Editing a minibinder against a YaeF/YiiX amidase

The target is a permuted papain-like amidase (YaeF/YiiX, C92 family) from Bacillota, possibly a single domain of it.

Target sequence: MSNYDKKFIYIVISKTDTALGKLIQKKLGVSYNHCSISLDESLENIFSFGRKELHNVFRAGFVRESKSDGFFAKHKGSYVAVLQIPVTEAQWQQTSECLAQFKQQGGQYKYSLLGLAYCYLGIPVKRKNKYFCSQFVAELLQQAGVHLFDKDESLVRPHDFLSLGAGQVVYKGEIGNYCAA

Starting binder: MKKIKFDLEDDKEEKDFDKAIKILKEALEEALKNDDDDDDAYKLLKKLMKKTKSPKVYKLVVELLEFMEYFN

All structures and binding changes described here are computed predictions, not experimental observations.

Round 1 changes the binder's K to V at position 25, F to I at 67 and F to S at 71. On the target, K25 touches I123, F67 lies against L116, Y120 and R157, and F71 meets V30, N33, L116 and P158. The combination is predicted to diminish binding sharply. No reliable pose emerges, so lost hydrophobic surface is only a possible cause. The starting design remains the parent, the best so far, on which each round builds.

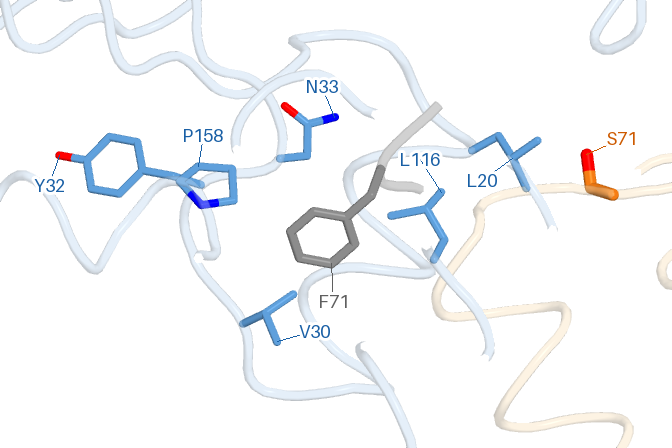
F71S overlaid on the parent's pose, with the old side chain gray, the new one orange and target residues, including N33, L116 and P158, blue. The close-ups each come from a single predicted structure, whose polar contacts are dashed; some don't hold up in repeat predictions, and the text doesn't count them.

Round 2 makes I to V at position 21, D to W at 38 and E to Y at 66. I21 grazes target L121, and E66 pairs with target K27. D38 hydrogen-bonds to the target backbone at L113 and L114 and forms salt bridges with R127 and K130. Binding is predicted to diminish. W38 keeps only contact with L113, V21 loses touch, and Y66 trades its salt bridge for nonpolar contacts. Binder D37 takes over R127 and K130, but the lost backbone bonds may still matter.

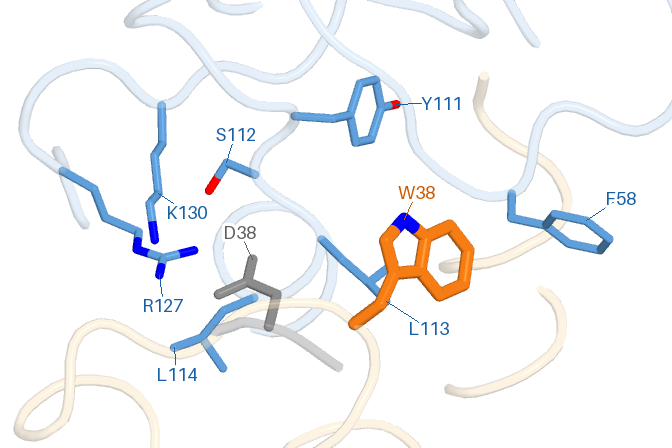
D38W beside target L113, L114, R127 and K130.

Round 3 changes Y to F at position 70, in the third helix. Y70 rests among target G21, I24, Q25, V30 and N33, hydrogen-bonding to Q25 and the S31 backbone. Predicted binding holds steady. Phenylalanine gives up those bonds but fills the same site, suggesting that the hydroxyl is dispensable.

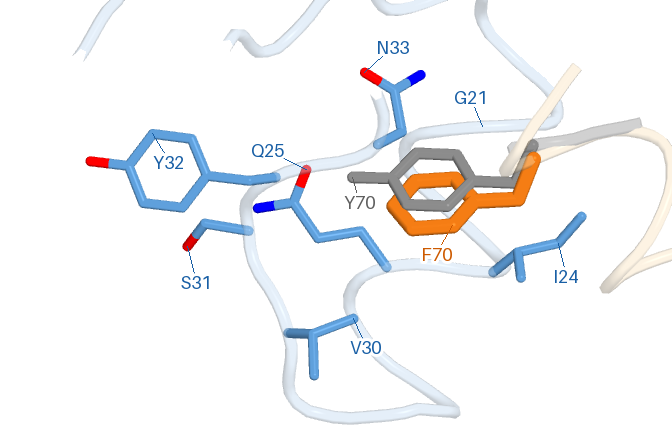
Y70F among target I24, Q25, V30, S31 and N33.

Round 4 replaces the same tyrosine, Y to L at position 70. Again, no real change in binding is predicted. Leucine covers the same patch and keeps the backbone bond to target N33, so nonpolar bulk seems sufficient without a ring.

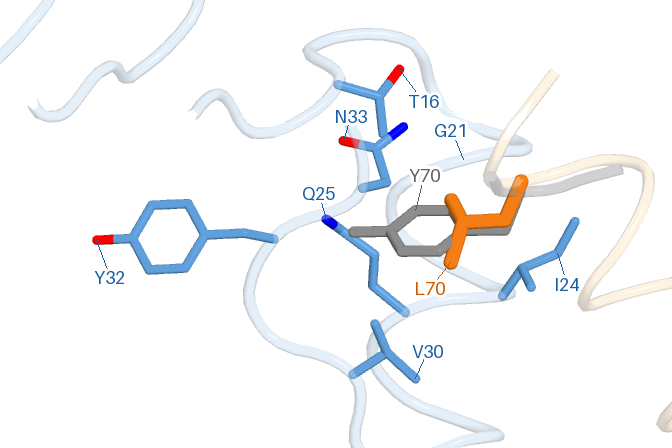
Y70L among target G21, I24, Q25, V30 and N33.

Round 5 makes K to A at position 2, a loop residue with no lasting target contact. The edit is predicted to leave binding about the same. Alanine also stays clear of the target, and the parent stands.

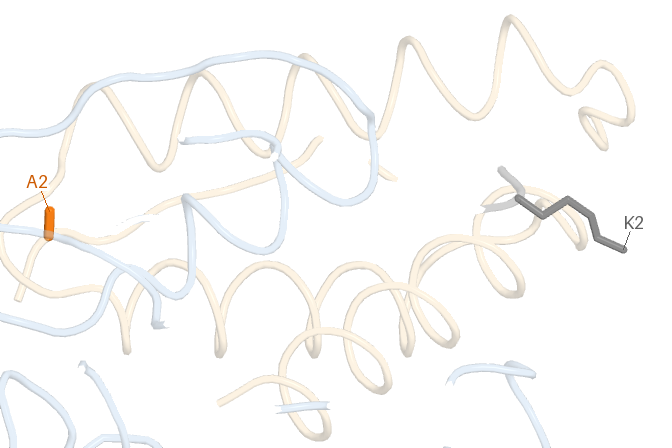
K2A, with no target residue near enough to draw.

Round 6 changes M to Y at position 68, where the third helix touches target L113. This is predicted to diminish binding greatly. Tyrosine also reaches target V57 and Y111, but the binder shifts and loses contact with I123 and its salt bridge to K130. A rigid ring probably cannot fit where flexible methionine does.

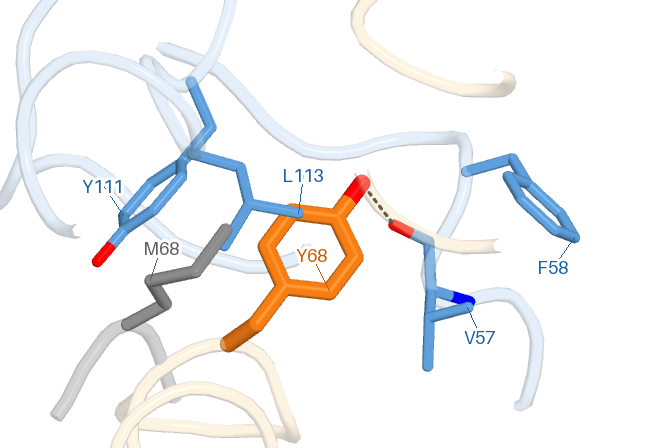
M68Y near target V57, Y111 and L113.

Round 7 makes L to V at position 64, facing target A117 and Y120. The edit is predicted to boost binding, and it enters the parent. Valine keeps both contacts, while binder F67 gains target C119 and binder M68 gains L116. The shorter side chain may let the third helix settle more snugly.

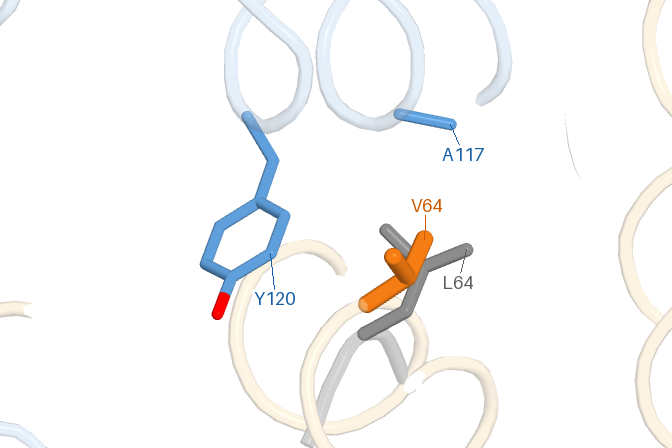
L64V against target A117 and Y120.

Round 8 introduces L to Y at position 28, D to Y at 36 and F to Y at 67. Binder L28 lies against target L114, A117 and Y118, the D36 backbone bonds to target K110, and F67 touches L116, C119, Y120 and R157. Together the edits are predicted to diminish binding severely. The pose moves: Y28 leaves A117, Y36 bonds to R127 instead, and Y67 leaves C119 and R157. Crowding is plausible, though no single edit can be blamed.

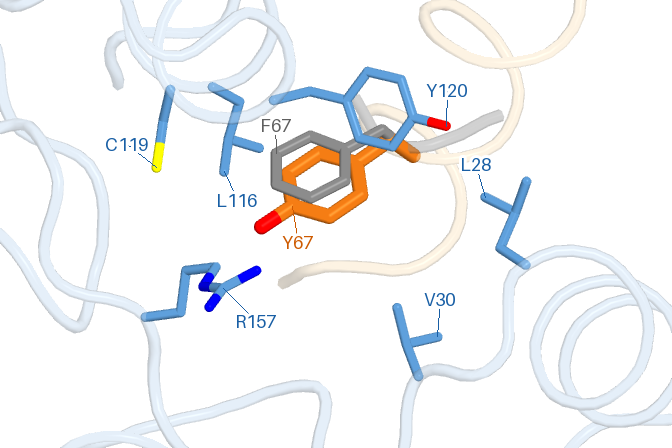
F67Y near target L116, C119, Y120 and R157.

Round 9 changes E to D at position 29, whose backbone hydrogen-bonds to target Y118. A boost in binding is predicted, and D29 is carried forward. Aspartate retains that bond and adds one from its side chain, likely because its shorter reach suits the tyrosine.

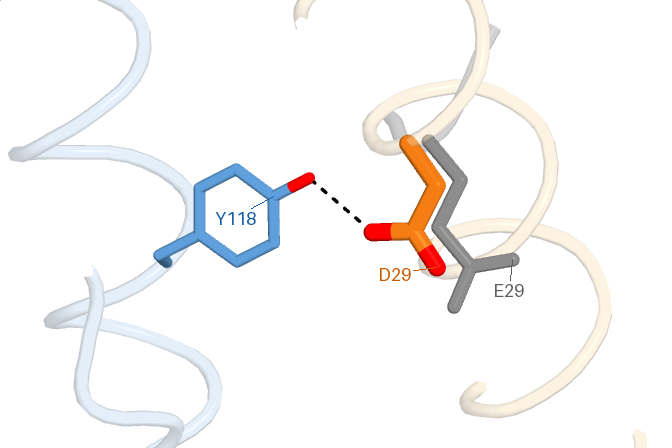
E29D beside target Y118.

Round 10 makes A to F at position 31, which touches target L114 from the first helix. Predicted binding hardly moves. The ring finds no steady partner, so its extra surface apparently goes unused.

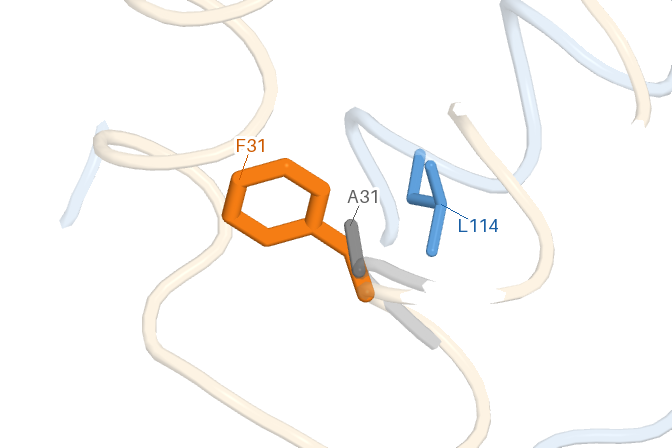
A31F near target L114.

Round 11 combines A to H at position 41, F to Y at 67 and Y to H at 70. On the target, A41 touches L114, F67 meets L116, Y120 and R157, and Y70 fills the patch around I24 and V30. The set is predicted to diminish binding steeply. The binder shifts, H41 adds L113, Y67 leaves R157, and H70 abandons most of its patch. Greater polarity at these largely nonpolar sites may be responsible.

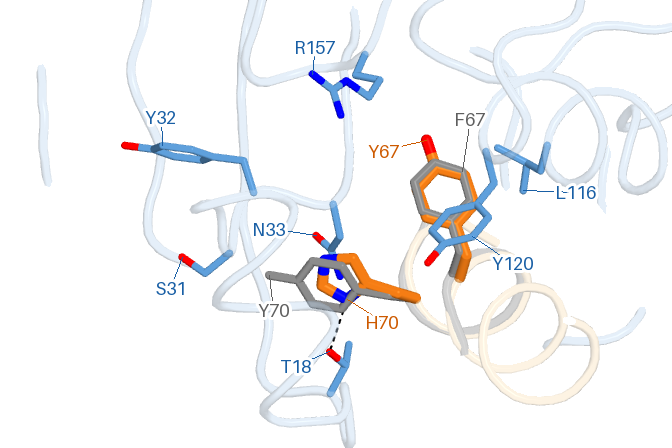
Y70H and F67Y near target N33, L116, Y120 and R157.

Round 12 changes F to V at position 67, whose ring meets target L116, Y120 and R157. Binding is predicted to stay level. Valine keeps L116 and Y120, suggesting that these matter more than reaching R157.

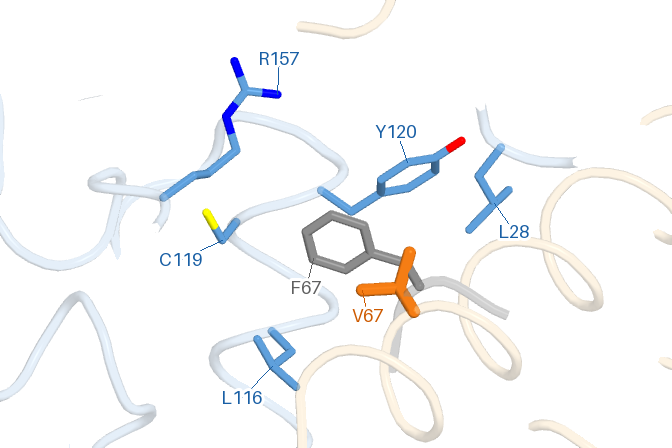
F67V near target L116, Y120 and R157.

Round 13 makes E to Q at position 66, the salt-bridge partner of target K27. The prediction is for essentially unchanged binding. Glutamine merely brushes target I24, so the charge pair seems to contribute little.

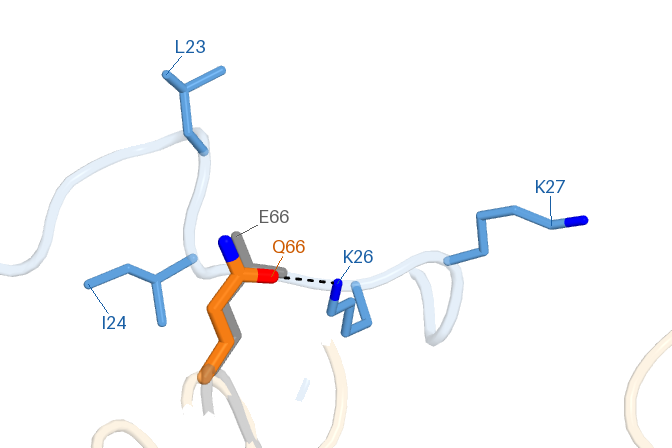
E66Q near target I24 and K27.

Round 14 changes L to V at position 28, which sits against target A117 and Y118 and bonds to Y118 through its backbone. This edit alone is predicted to diminish binding sharply. Valine touches both residues but loses the hydrogen bond. Leucine's length and shape probably seat the first helix here.

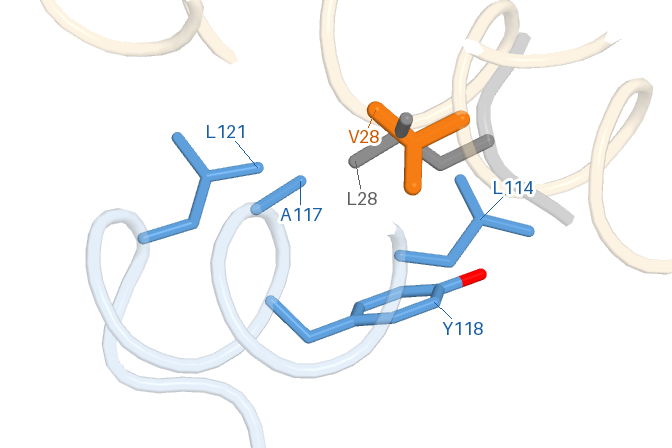
L28V near target L114, A117, Y118 and L121.

Round 15 makes L to Y at position 28, E to R at 63 and E to M at 66. In the parent, these positions meet target A117 and Y118, hydrogen-bond to Y120, and pair with K27, respectively. The result is predicted to diminish binding greatly. Y28 keeps its contacts and adds L114, while R63 and M66 both reach target K27 and L28. The contacts do not explain the loss, although Y28, shared with round 8, is a suspect.

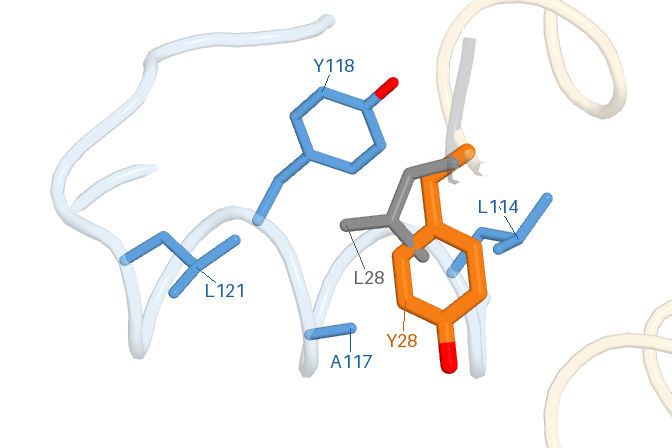
L28Y near target L114, A117, Y118 and L121.

Round 16 changes L to E at position 32, which touches target L114, Y118 and R127. Little difference in binding is predicted. Glutamate loses Y118 but stays against L114 and R127, whose positive charge may help accommodate it.

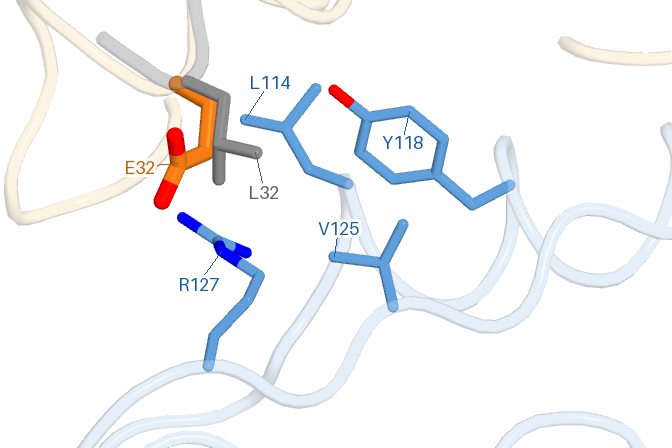
L32E near target L114, Y118 and R127.

Round 17 brings D to G at position 35, E to R at 63 and F to M at 71. On the target, D35 skims R127 and K130, E63 hydrogen-bonds to Y120, and F71 meets V30, N33, L116 and P158. The trio is predicted to boost binding and joins the parent. G35 makes no steady contact, but neighboring D36 gains a salt bridge to target R127. R63 lies against target L28 and Y120, and M71 keeps its predecessor's partners except V30. A more flexible loop or a better-fitting helix could explain the gain, but no edit is isolated.

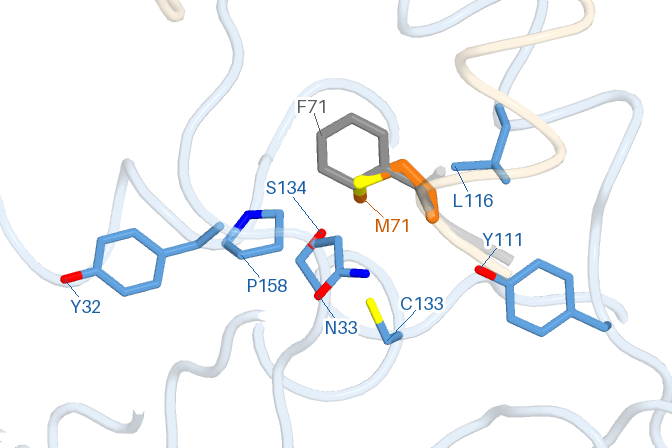
F71M near target N33, Y111, L116 and P158.

Round 18 makes M to L at position 1, F to D at 67 and Y to A at 70. M1 is away from the interface, F67 touches target L28, L116, Y120 and R157, and Y70 occupies the patch around I24 and V30. These edits are predicted to diminish binding. The pose shifts, D67 hydrogen-bonds to Y120 but leaves L116, and A70 touches only target N33 and H34. Lost hydrophobic contact is the likely cost.

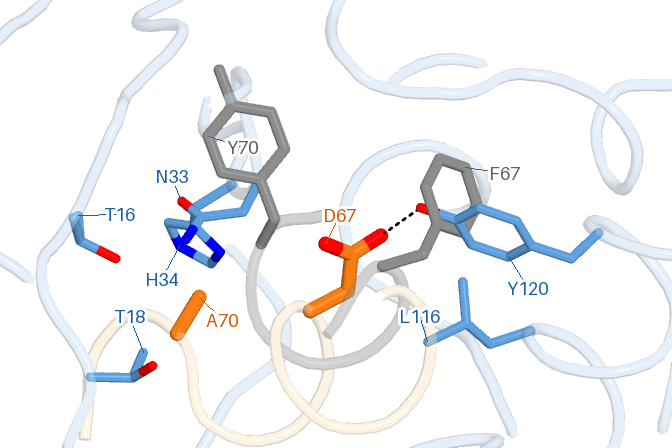
Y70A and F67D near target N33, H34, L116 and Y120.

The best design is therefore that of round 17, predicted to bind far better than the start, with a confidently modelled interface. It carries E to D at position 29, D to G at 35, E to R at 63, L to V at 64 and F to M at 71.

Final binder: MKKIKFDLEDDKEEKDFDKAIKILKEALDEALKNGDDDDDAYKLLKKLMKKTKSPKVYKLVVRVLEFMEYMN

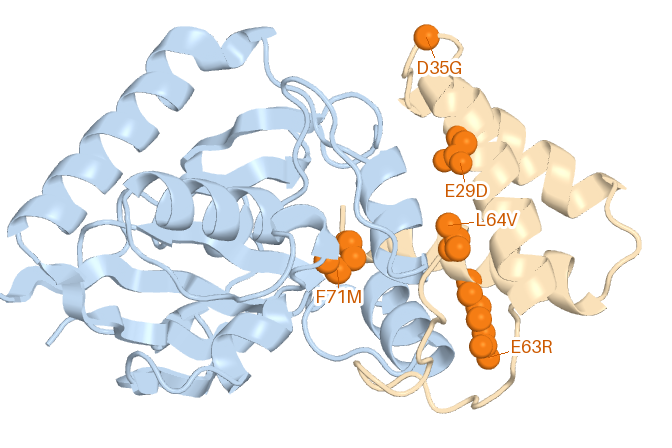
The final complex, with the target pale blue, the binder pale orange and changed side chains as orange spheres.

The predictions favor closely fitting nonpolar side chains along the target's stretch from L113 to L121: leucine at binder position 28, valine at 64, phenylalanine or valine at 67, and methionine at 68. Position 70 takes tyrosine, phenylalanine or leucine against target I24 and V30, and position 71 accepts methionine or phenylalanine near target P158. Among polar contacts, aspartate at 29 suits target Y118, and aspartate at 38 appears worth keeping for the backbone of L113 and L114 and the nearby R127. Binder positions 2, 31, 32 and 66 tolerate the single edits tried.

The predictions argue most clearly against valine at 28 and tyrosine at 68. Tyrosine at 28, tryptophan at 38, tyrosine or aspartate at 67, histidine or alanine at 70, and serine at 71 also look unfavorable, though each appears only alongside other edits.